# Mutating a minibinder against a bacterial lipid kinase

The target was a bacterial lipid kinase of the diacylglycerol kinase family, possibly a single domain of it.

Target sequence: MNASLIVNPAAGNKAYRSIYHIETLIRKKASLTTFITQKKGDAFQFAKDLSGSDLIIVAGGDGTFNEVINGLHSSSGGSRHDVPLAFIPLGTTNVLAKELRIPERVDKAVELALTGTPRKISLGRINGWCFASMAGIGFDAETVLRVKNNLVKKISGKAAHVTAGLRVLSSYDPPLIRIKSSEKEFSGYTVVIGNNSNYGGYFSVTPDASITEPLLDVCVYSGRTRKDLLRFILGVIRERHLHFSDVVYFKTTALDVSSSGTVHVQVDGDYLGTLPVKVDVVKDAVNLIWPSDNHYPVL

Starting binder: SPNKVTVEDLKEVKEILRRKFIENGLDTKELDEHLDAVIEKAEDKADDDEVDDDDIVEKGFQVVGQTIILIFHNLQ

Computed backbone of the complex, before any changes:
Amino acid sequence: MNASLIVNPAAGNKAYRSIYHIETLIRKKASLTTFITQKKGDAFQFAKDLSGSDLIIVAGGDGTFNEVINGLHSSSGGSRHDVPLAFIPLGTTNVLAKELRIPERVDKAVELALTGTPRKISLGRINGWCFASMAGIGFDAETVLRVKNNLVKKISGKAAHVTAGLRVLSSYDPPLIRIKSSEKEFSGYTVVIGNNSNYGGYFSVTPDASITEPLLDVCVYSGRTRKDLLRFILGVIRERHLHFSDVVYFKTTALDVSSSGTVHVQVDGDYLGTLPVKVDVVKDAVNLIWPSDNHYPVL
Amino acid sequence: SPNKVTVEDLKEVKEILRRKFIENGLDTKELDEHLDAVIEKAEDKADDDEVDDDDIVEKGFQVVGQTIILIFHNLQ
Repeated sequence: MNASLIVNPAAGNKAYRSIYHIETLIRKKASLTTFITQKKGDAFQFAKDLSGSDLIIVAGGDGTFNEVINGLHSSSGGSRHDVPLAFIPLGTTNVLAKELRIPERVDKAVELALTGTPRKISLGRINGWCFASMAGIGFDAETVLRVKNNLVKKISGKAAHVTAGLRVLSSYDPPLIRIKSSEKEFSGYTVVIGNNSNYGGYFSVTPDASITEPLLDVCVYSGRTRKDLLRFILGVIRERHLHFSDVVYFKTTALDVSSSGTVHVQVDGDYLGTLPVKVDVVKDAVNLIWPSDNHYPVL
Repeated sequence: SPNKVTVEDLKEVKEILRRKFIENGLDTKELDEHLDAVIEKAEDKADDDEVDDDDIVEKGFQVVGQTIILIFHNLQ
């Protein structure tokens, strides 16, 4: 078995210490070629150029994983995304690994990579960029933009986080967002597009989303005011937002999202840009190794 | 507003958020202070318009700020 390891040594405190250990464990069962990233975009390019692998292993944070899945879908061969893909979470937060229940202990994650059964998963795709969990449009994306620019992280302490949230709300005057899916049109001020039901392991805006189904779940909120936004957020925390009369929820394979104003978009926690966007689902996009869920009723 | 949040709903939010903070090793002191202030203010108001009050809404967004801390703690 020929394994290819794409590793980001800068993903977290333990990444540099773990590479040799990871390679040692893999080499017990596989021939190994290692690709070490040095800058943003390397994991994408390594995945795009890969050939002859029986197993692809990504060791890094969520961003490294997202680069690899997109690199695999950019290859001209068309079948490289069928090769089993495994994830060893080396980041400090590992939000995606938590959503997928992938072990954070390196030895357990490597064991899963070498012995686990791959299963096909669907991906969302937004303006050509594949995503595993969700796309957020509006308030959610504007908050992500501020964090990505490191403004909030440079201001240490809990007060800085509250201040950043309040600044977003002080200018909250959202433009109308238009959603077109098939023959139907919807309008709102916050849109979440889910491929998976587990949003960062905390809250579920699209609870009926399944990464194994070739459908995207769309939650459209039509409340415009700060009070409305607060009610929606509290509703999401309580998992009752789908009962609200100003929430529309549907499944689709494709949608177009636009606005006459400037509206920000985030994808899997990274800032993407502004509307308009075209979004679709990519069926059987990745052959992922993740924990088997043998949930059988106990007699 | 058609989608009102009651005092009982706020108490449920407190229980959910406290559990998630504890599970992630986060201190709950500021969370409790903000939620208790929102709940107390809502209990002082007449009836079922608790989330509509501008003062309650501003205190409620302090709770949203604590929720953002939870999310970004796990992004680090």

All structures and binding effects were predicted by computation, and none was measured.

## 1. I16D/D54Q

Predicted binding was much weaker for I16D/D54Q than for the starting design. In binder helix 1, I16 had rested against target I237, and in helix 3, D54 had formed a salt bridge with target K227. The mutant could not be placed reliably. Putting a charge beside a hydrophobic residue and removing an ion pair were both plausible costs.

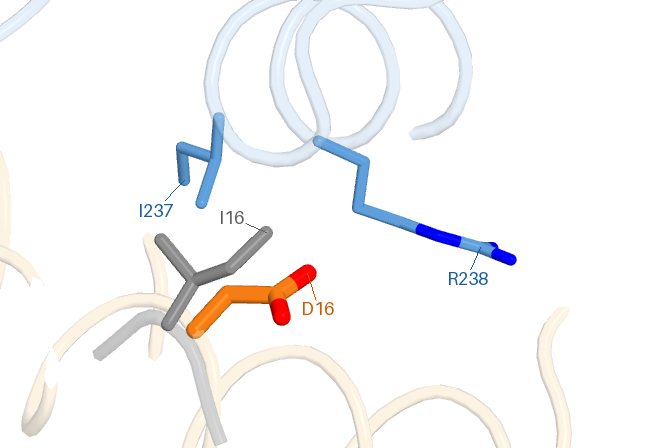
I16D near target I237 and R238, with the old side chain gray, the new one orange and target residues blue. Here and below, any dashes link polar atoms that lie close in one sampled model; the text follows the consensus of the predictions, so the two can differ.

## 2. P2A/D52E/Q66N

The calculation disfavored P2A/D52E/Q66N. Binder loop residue P2 had only grazed target S245, and A2 made no lasting contact. Position 52, also in a loop, brushed target K227 before and after, while position 66 in helix 3 stayed unengaged. These contacts did not explain the loss.

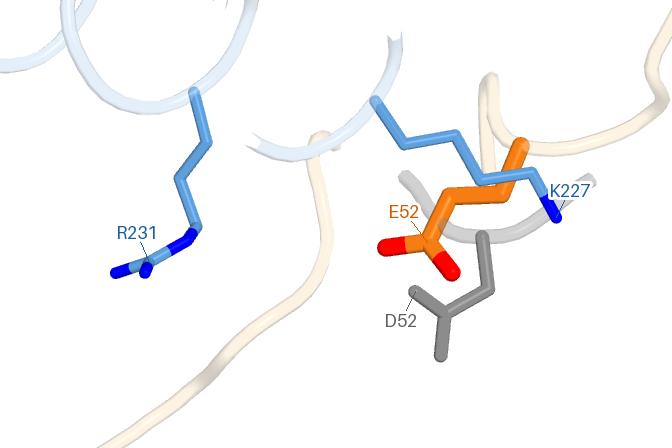
D52E with target K227 and R231.

## 3. K20L/V57I/V64Q

Computed binding went down sharply with K20L/V57I/V64Q, and no trustworthy binding mode emerged. K20, in binder helix 1, had hydrogen-bonded to the backbone of target Y202 and leaned on F203. Leucine's side chain cannot make that bond. In helix 3, V57 had touched target K227 and L230, and V64 had touched I233. Isoleucine kept the first site nonpolar, but glutamine may have suited the second poorly.

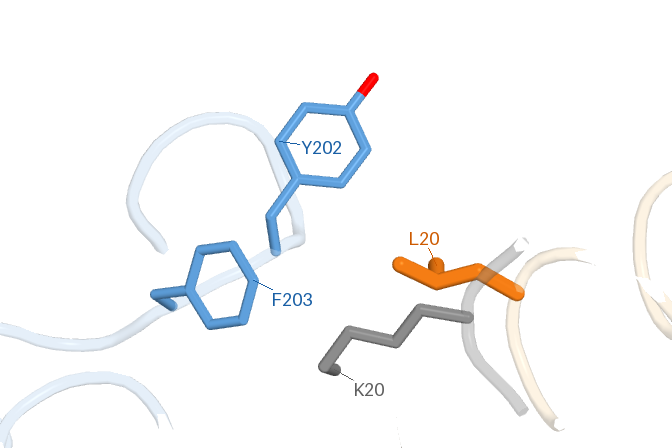
K20L laid onto the earlier pose, with target Y202 and F203.

## 4. K20P/E58P

K20P/E58P was predicted to be very harmful, leaving the binder's placement uncertain. It removed the bond from binder K20 to target Y202 and a marginal contact from binder E58 to target R226. Proline lacks the backbone NH that a helix needs, so these substitutions may also have distorted helices 1 and 3.

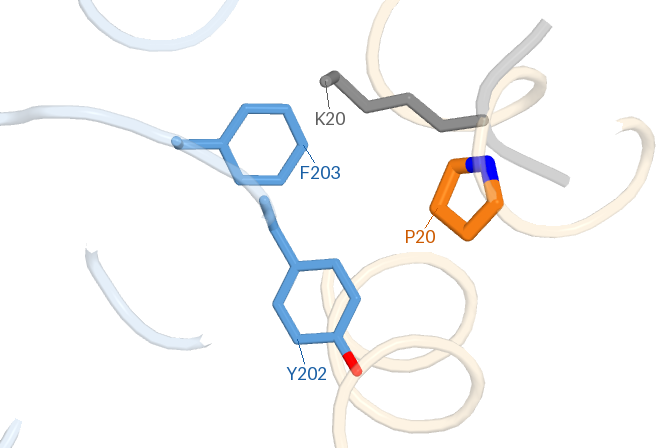
K20P laid onto the earlier pose, with target Y202 and F203.

## 5. V57L/F61M

With V57L/F61M, predicted binding was essentially unchanged. Binder L57 kept valine's contacts with target K227 and L230. M61, further along helix 3, retained phenylalanine's contacts with target L169 and R226 but lost L229 and L230. New contacts, including binder T67 with target I237, may have compensated. The starting design remained the current lead.

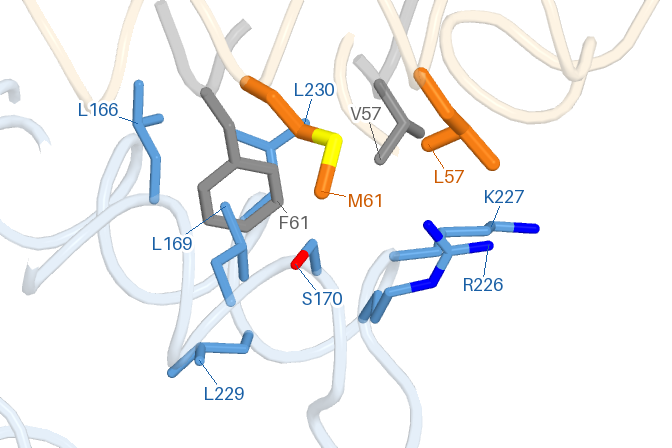
F61M and V57L among target L166, L169, R226, K227, L229 and L230.

## 6. D9T/V57I

D9T/V57I improved predicted binding and became the current lead. In binder helix 1, T9 still lay against target R238, although aspartate's salt bridge was gone. Binder I57 met the same target residues as valine, K227 and L230. Its extra carbon might have filled the site better, but the contacts offered no clear explanation, and neither mutation could be credited alone.

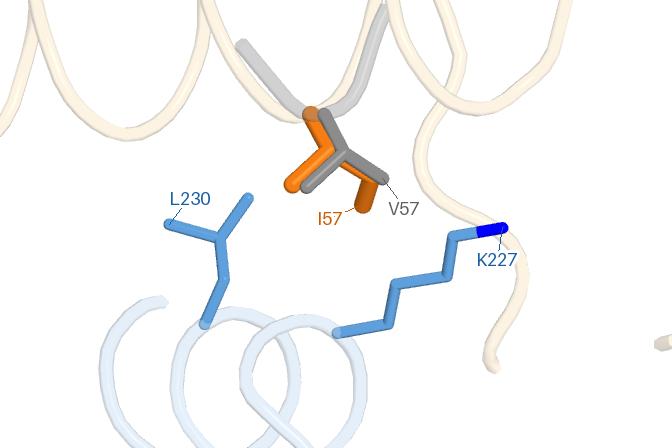
V57I beside target K227 and L230.

## 7. D53K/I57N/L75F

Predicted binding was weaker after D53K/I57N/L75F. D53, in binder helix 3, had formed a salt bridge with target K227, whereas K53 carried a like charge and made no persistent contact. Polar N57 lost isoleucine's hold on target K227 and L230. The binder shifted, and position 75 in its terminal loop exchanged target T93 for Y202. New salt bridges elsewhere apparently did not make up for the losses around K227.

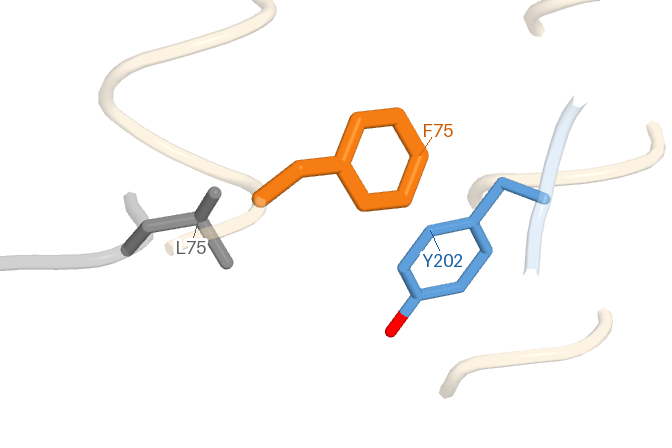
L75F near target Y202, with the old binder laid onto the new pose.

## 8. E30H/D44E/F61K

The calculation favored E30H/D44E/F61K, which became the current lead. Positions 30 and 44, in binder helix 2, had no stable target contact before or after. F61 had lain against target L169, R226 and L230, whereas K61 touched L166 and hydrogen-bonded to S170, as suits a nonpolar stem with a polar tip. The binder repositioned, bringing its V63 against target L234 and V64 against L166. The gain may have reflected this new fit as a whole.

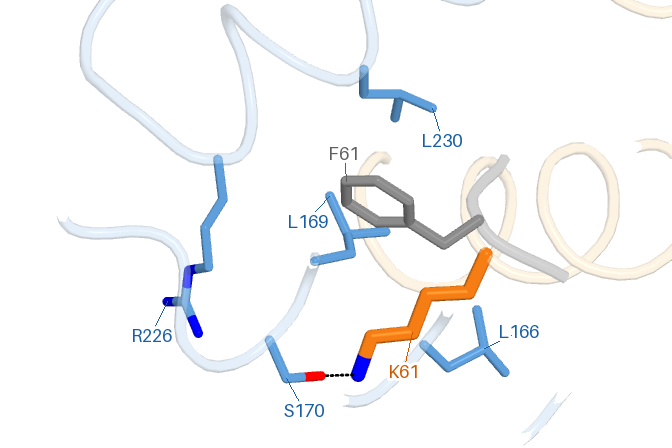
F61K with target L166, L169, S170, R226 and L230.

## 9. K61M/I71F

K61M/I71F greatly reduced predicted binding. Binder M61 gave up target L166 and S170 for F139, L169, L229, L230 and I233. F71, in helix 3, added target Y202 to isoleucine's contact with F203. However, the binder moved, separating its D53 from target K227 and V63 from L234. More hydrophobic contact at the mutated sites apparently could not offset a poorer overall placement.

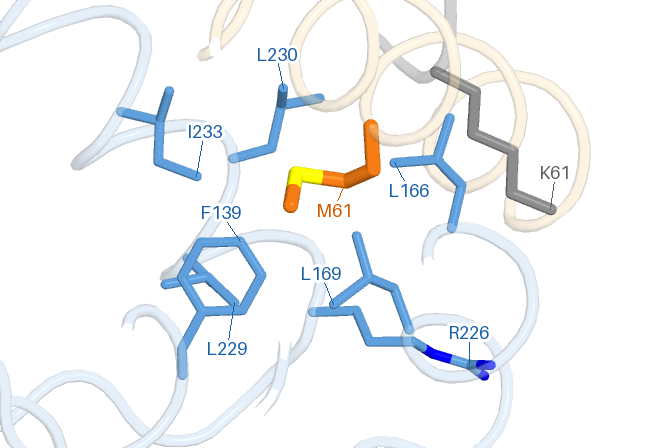
K61M among target F139, L166, L169, R226, L229, L230 and I233.

## 10. K59F/K61M

Computed binding went up with K59F/K61M, making it the current lead. K59, in binder helix 3, had made no sustained contact, but F59 reached target L234, a suitable partner for a nonpolar ring. Binder M61 stayed against target L166, without the bond to S170. Because K61M also appeared in mutant 9, the contrast suggested that F59 helped, F71 hurt, or both.

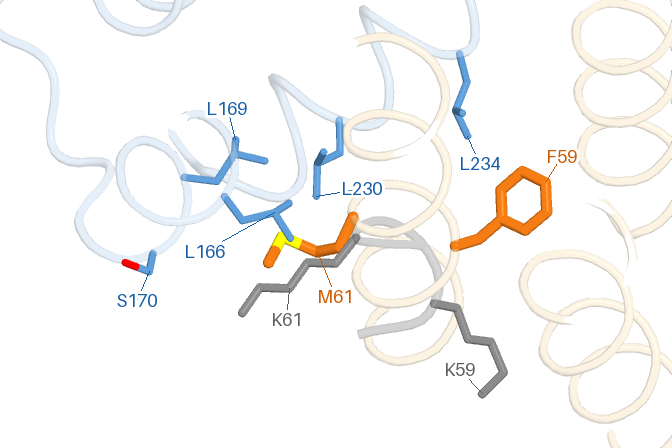
K61M and K59F with target L166, L169, S170, L230 and L234.

## 11. K20Y/D53E

K20Y/D53E was strongly disfavored by the calculation, which found no dependable arrangement of the complex. Binder K20 had bonded to the backbone of target Y202 and lain against Y202 and F203, while binder D53 had paired with target K227. Tyrosine added rigid bulk, and glutamate kept the charge but lengthened its reach. Either could have disturbed the fit.

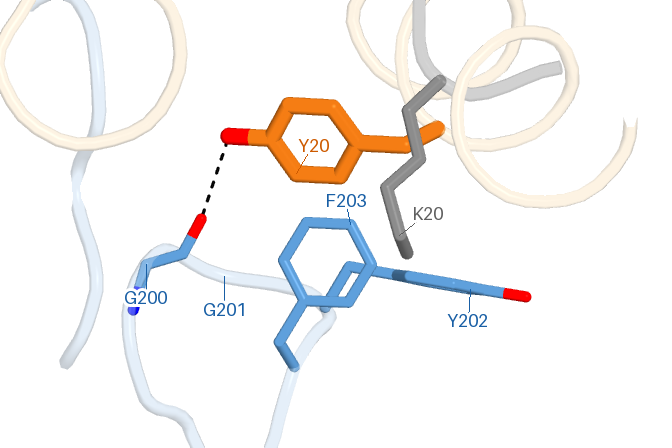
K20Y beside target G200, G201, Y202 and F203.

## 12. I16V/K20R/L75A

I16V/K20R/L75A was predicted to be harmless but did not displace the current lead. Binder V16 still touched target I237. Binder R20, long and basic like lysine, kept the backbone bond to target Y202, though not the F203 contact. Binder L75 had by now settled against target L151 and H161, which alanine only skimmed. New hydrogen bonds from binder N3 and N24 may have balanced these losses.

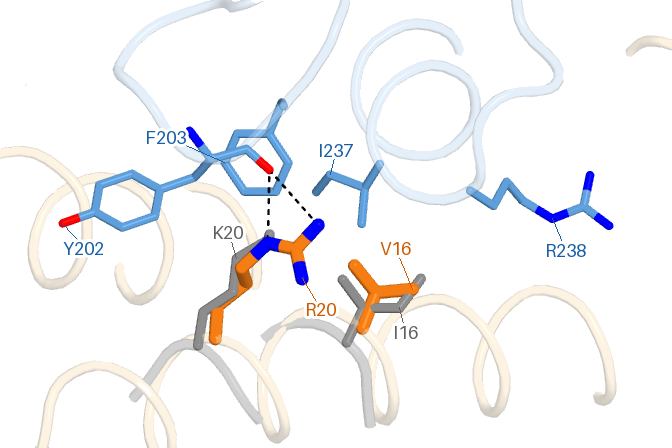
K20R and I16V with target Y202, F203, I237 and R238.

## 13. I57V/L75T

Predicted binding stayed about level with I57V/L75T, and the current lead was kept. Binder V57 preserved the contacts with target K227 and L230, while T75 lost L151 and only brushed H161. Isoleucine at 57 and leucine at 75 thus both seemed replaceable.

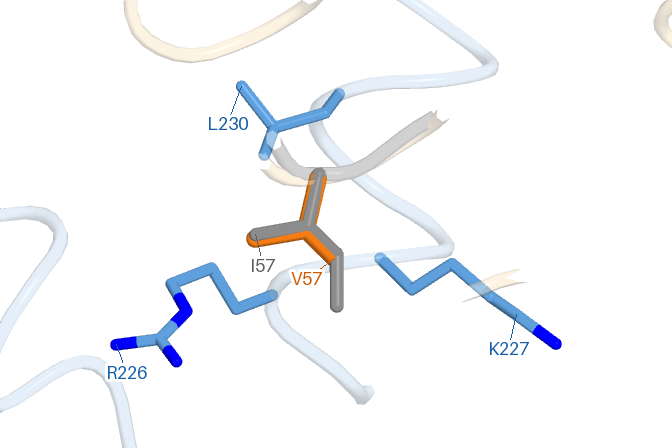
I57V beside target R226, K227 and L230.

## 14. T9E/K20Y/V63L

T9E/K20Y/V63L lowered computed binding. Binder E9 restored a salt bridge with target R238, Y20 retained lysine's contacts with target Y202 and F203, and L63 reached target I237 as well as L234. Elsewhere, binder P2, N3 and L17 lost target H243, F244 and F203, respectively, perhaps because the larger side chains altered the fit. Since Y20 could be accommodated here, D53E may have contributed to the larger drop in mutant 11.

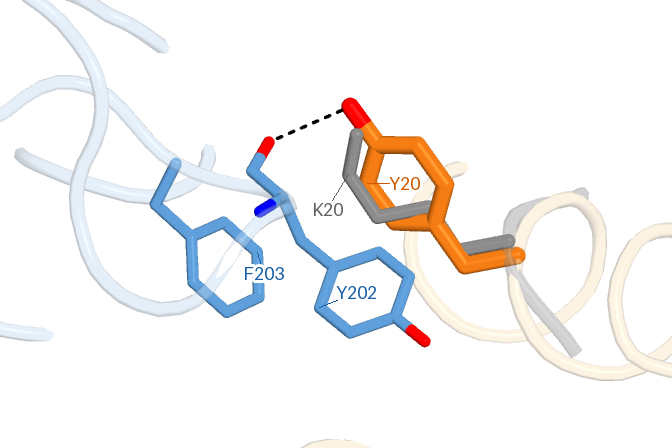
K20Y with target Y202 and F203.

## 15. K41Q/L75S

Predicted binding was far weaker for K41Q/L75S. Position 41, in binder helix 2, engaged the target in neither form, and S75 lost leucine's contacts with target L151 and H161. The binder shifted, breaking its D53 salt bridge with target K227 and its F59 contact with L234. With alanine and threonine tolerated at 75, the local changes did not explain so large a drop.

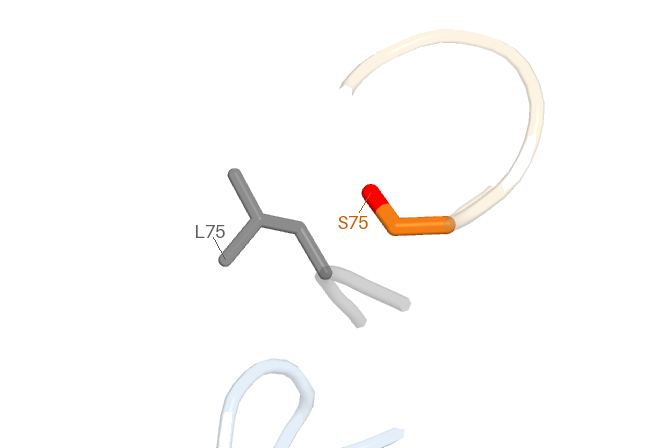
L75S, with the old binder laid onto the new pose and no target residue close enough to draw.

## 16. N3D/M61E

N3D/M61E left predicted binding about the same, so the current lead stood. In the binder's opening loop, N3 had touched target R231 and F244 and hydrogen-bonded to D246. D3 kept F244 and gained a salt bridge with R231 and a bond to S245, but sat near the like-charged D246, so attraction and repulsion may have cancelled. Binder position 61 exchanged target L166 for L169.

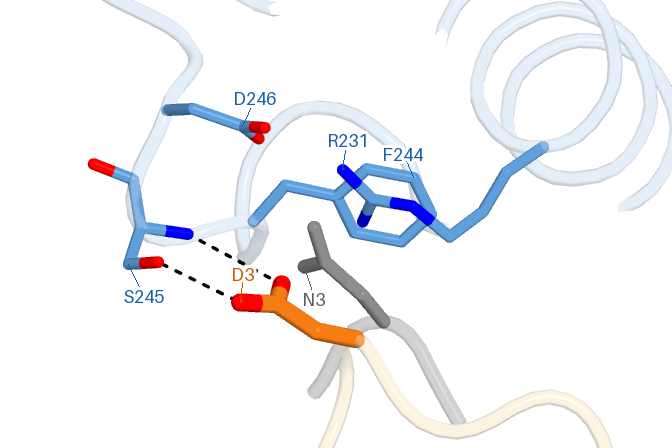
N3D with target R231, F244, S245 and D246.

## The final design and what the target wants

Mutant 10 was the best overall, carrying D9T/E30H/D44E/V57I/K59F/F61M. Its predicted binding was much stronger than that of the starting design, and its interface was modelled with confidence.

Final binder: SPNKVTVETLKEVKEILRRKFIENGLDTKHLDEHLDAVIEKAEEKADDDEVDDDDIIEFGMQVVGQTIILIFHNLQ

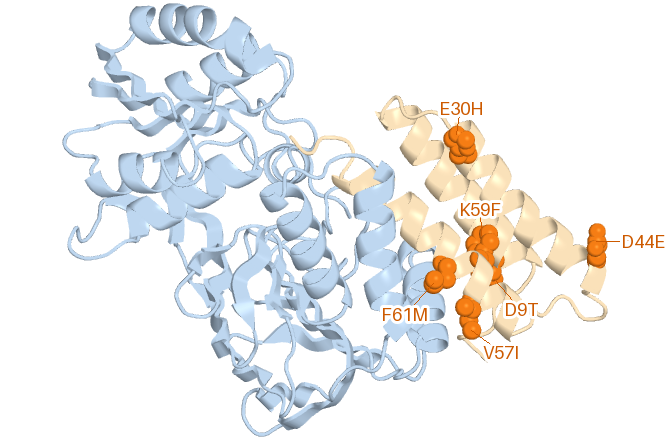
The final complex, with the target pale blue, the binder pale orange and side chains that differ from the start as orange spheres.

The predictions favored nonpolar side chains along the target helix bearing L230, L234 and I237: binder V13, isoleucine or valine at 16 and 57, F59 and V63. Binder L17, T67, L70 and I71 covered the target's Y202/F203 loop, while V64, I68 and I69 lined the helix running from K158 to L169. Many of these positions were never varied, so their roles were inferred from contacts alone.

Among polar contacts, the favored designs paired binder D53 with target K227 and E12 with R238, and used lysine at 20, with arginine tolerated, to reach the backbone of target Y202. Binder position 9 needed no salt bridge, and 61 accepted phenylalanine, methionine, lysine or glutamate, depending on context.

The calculations argued against helical prolines, charged or amide side chains at binder 16, 57 and 64, replacing D53, and leucine or tyrosine at 20. Mutants containing F71, F75 or S75 were also disfavored. Every mutation came with others, so these cautions remained inferences. Overall, the predictions favored a well-seated binder over one that merely added local contacts.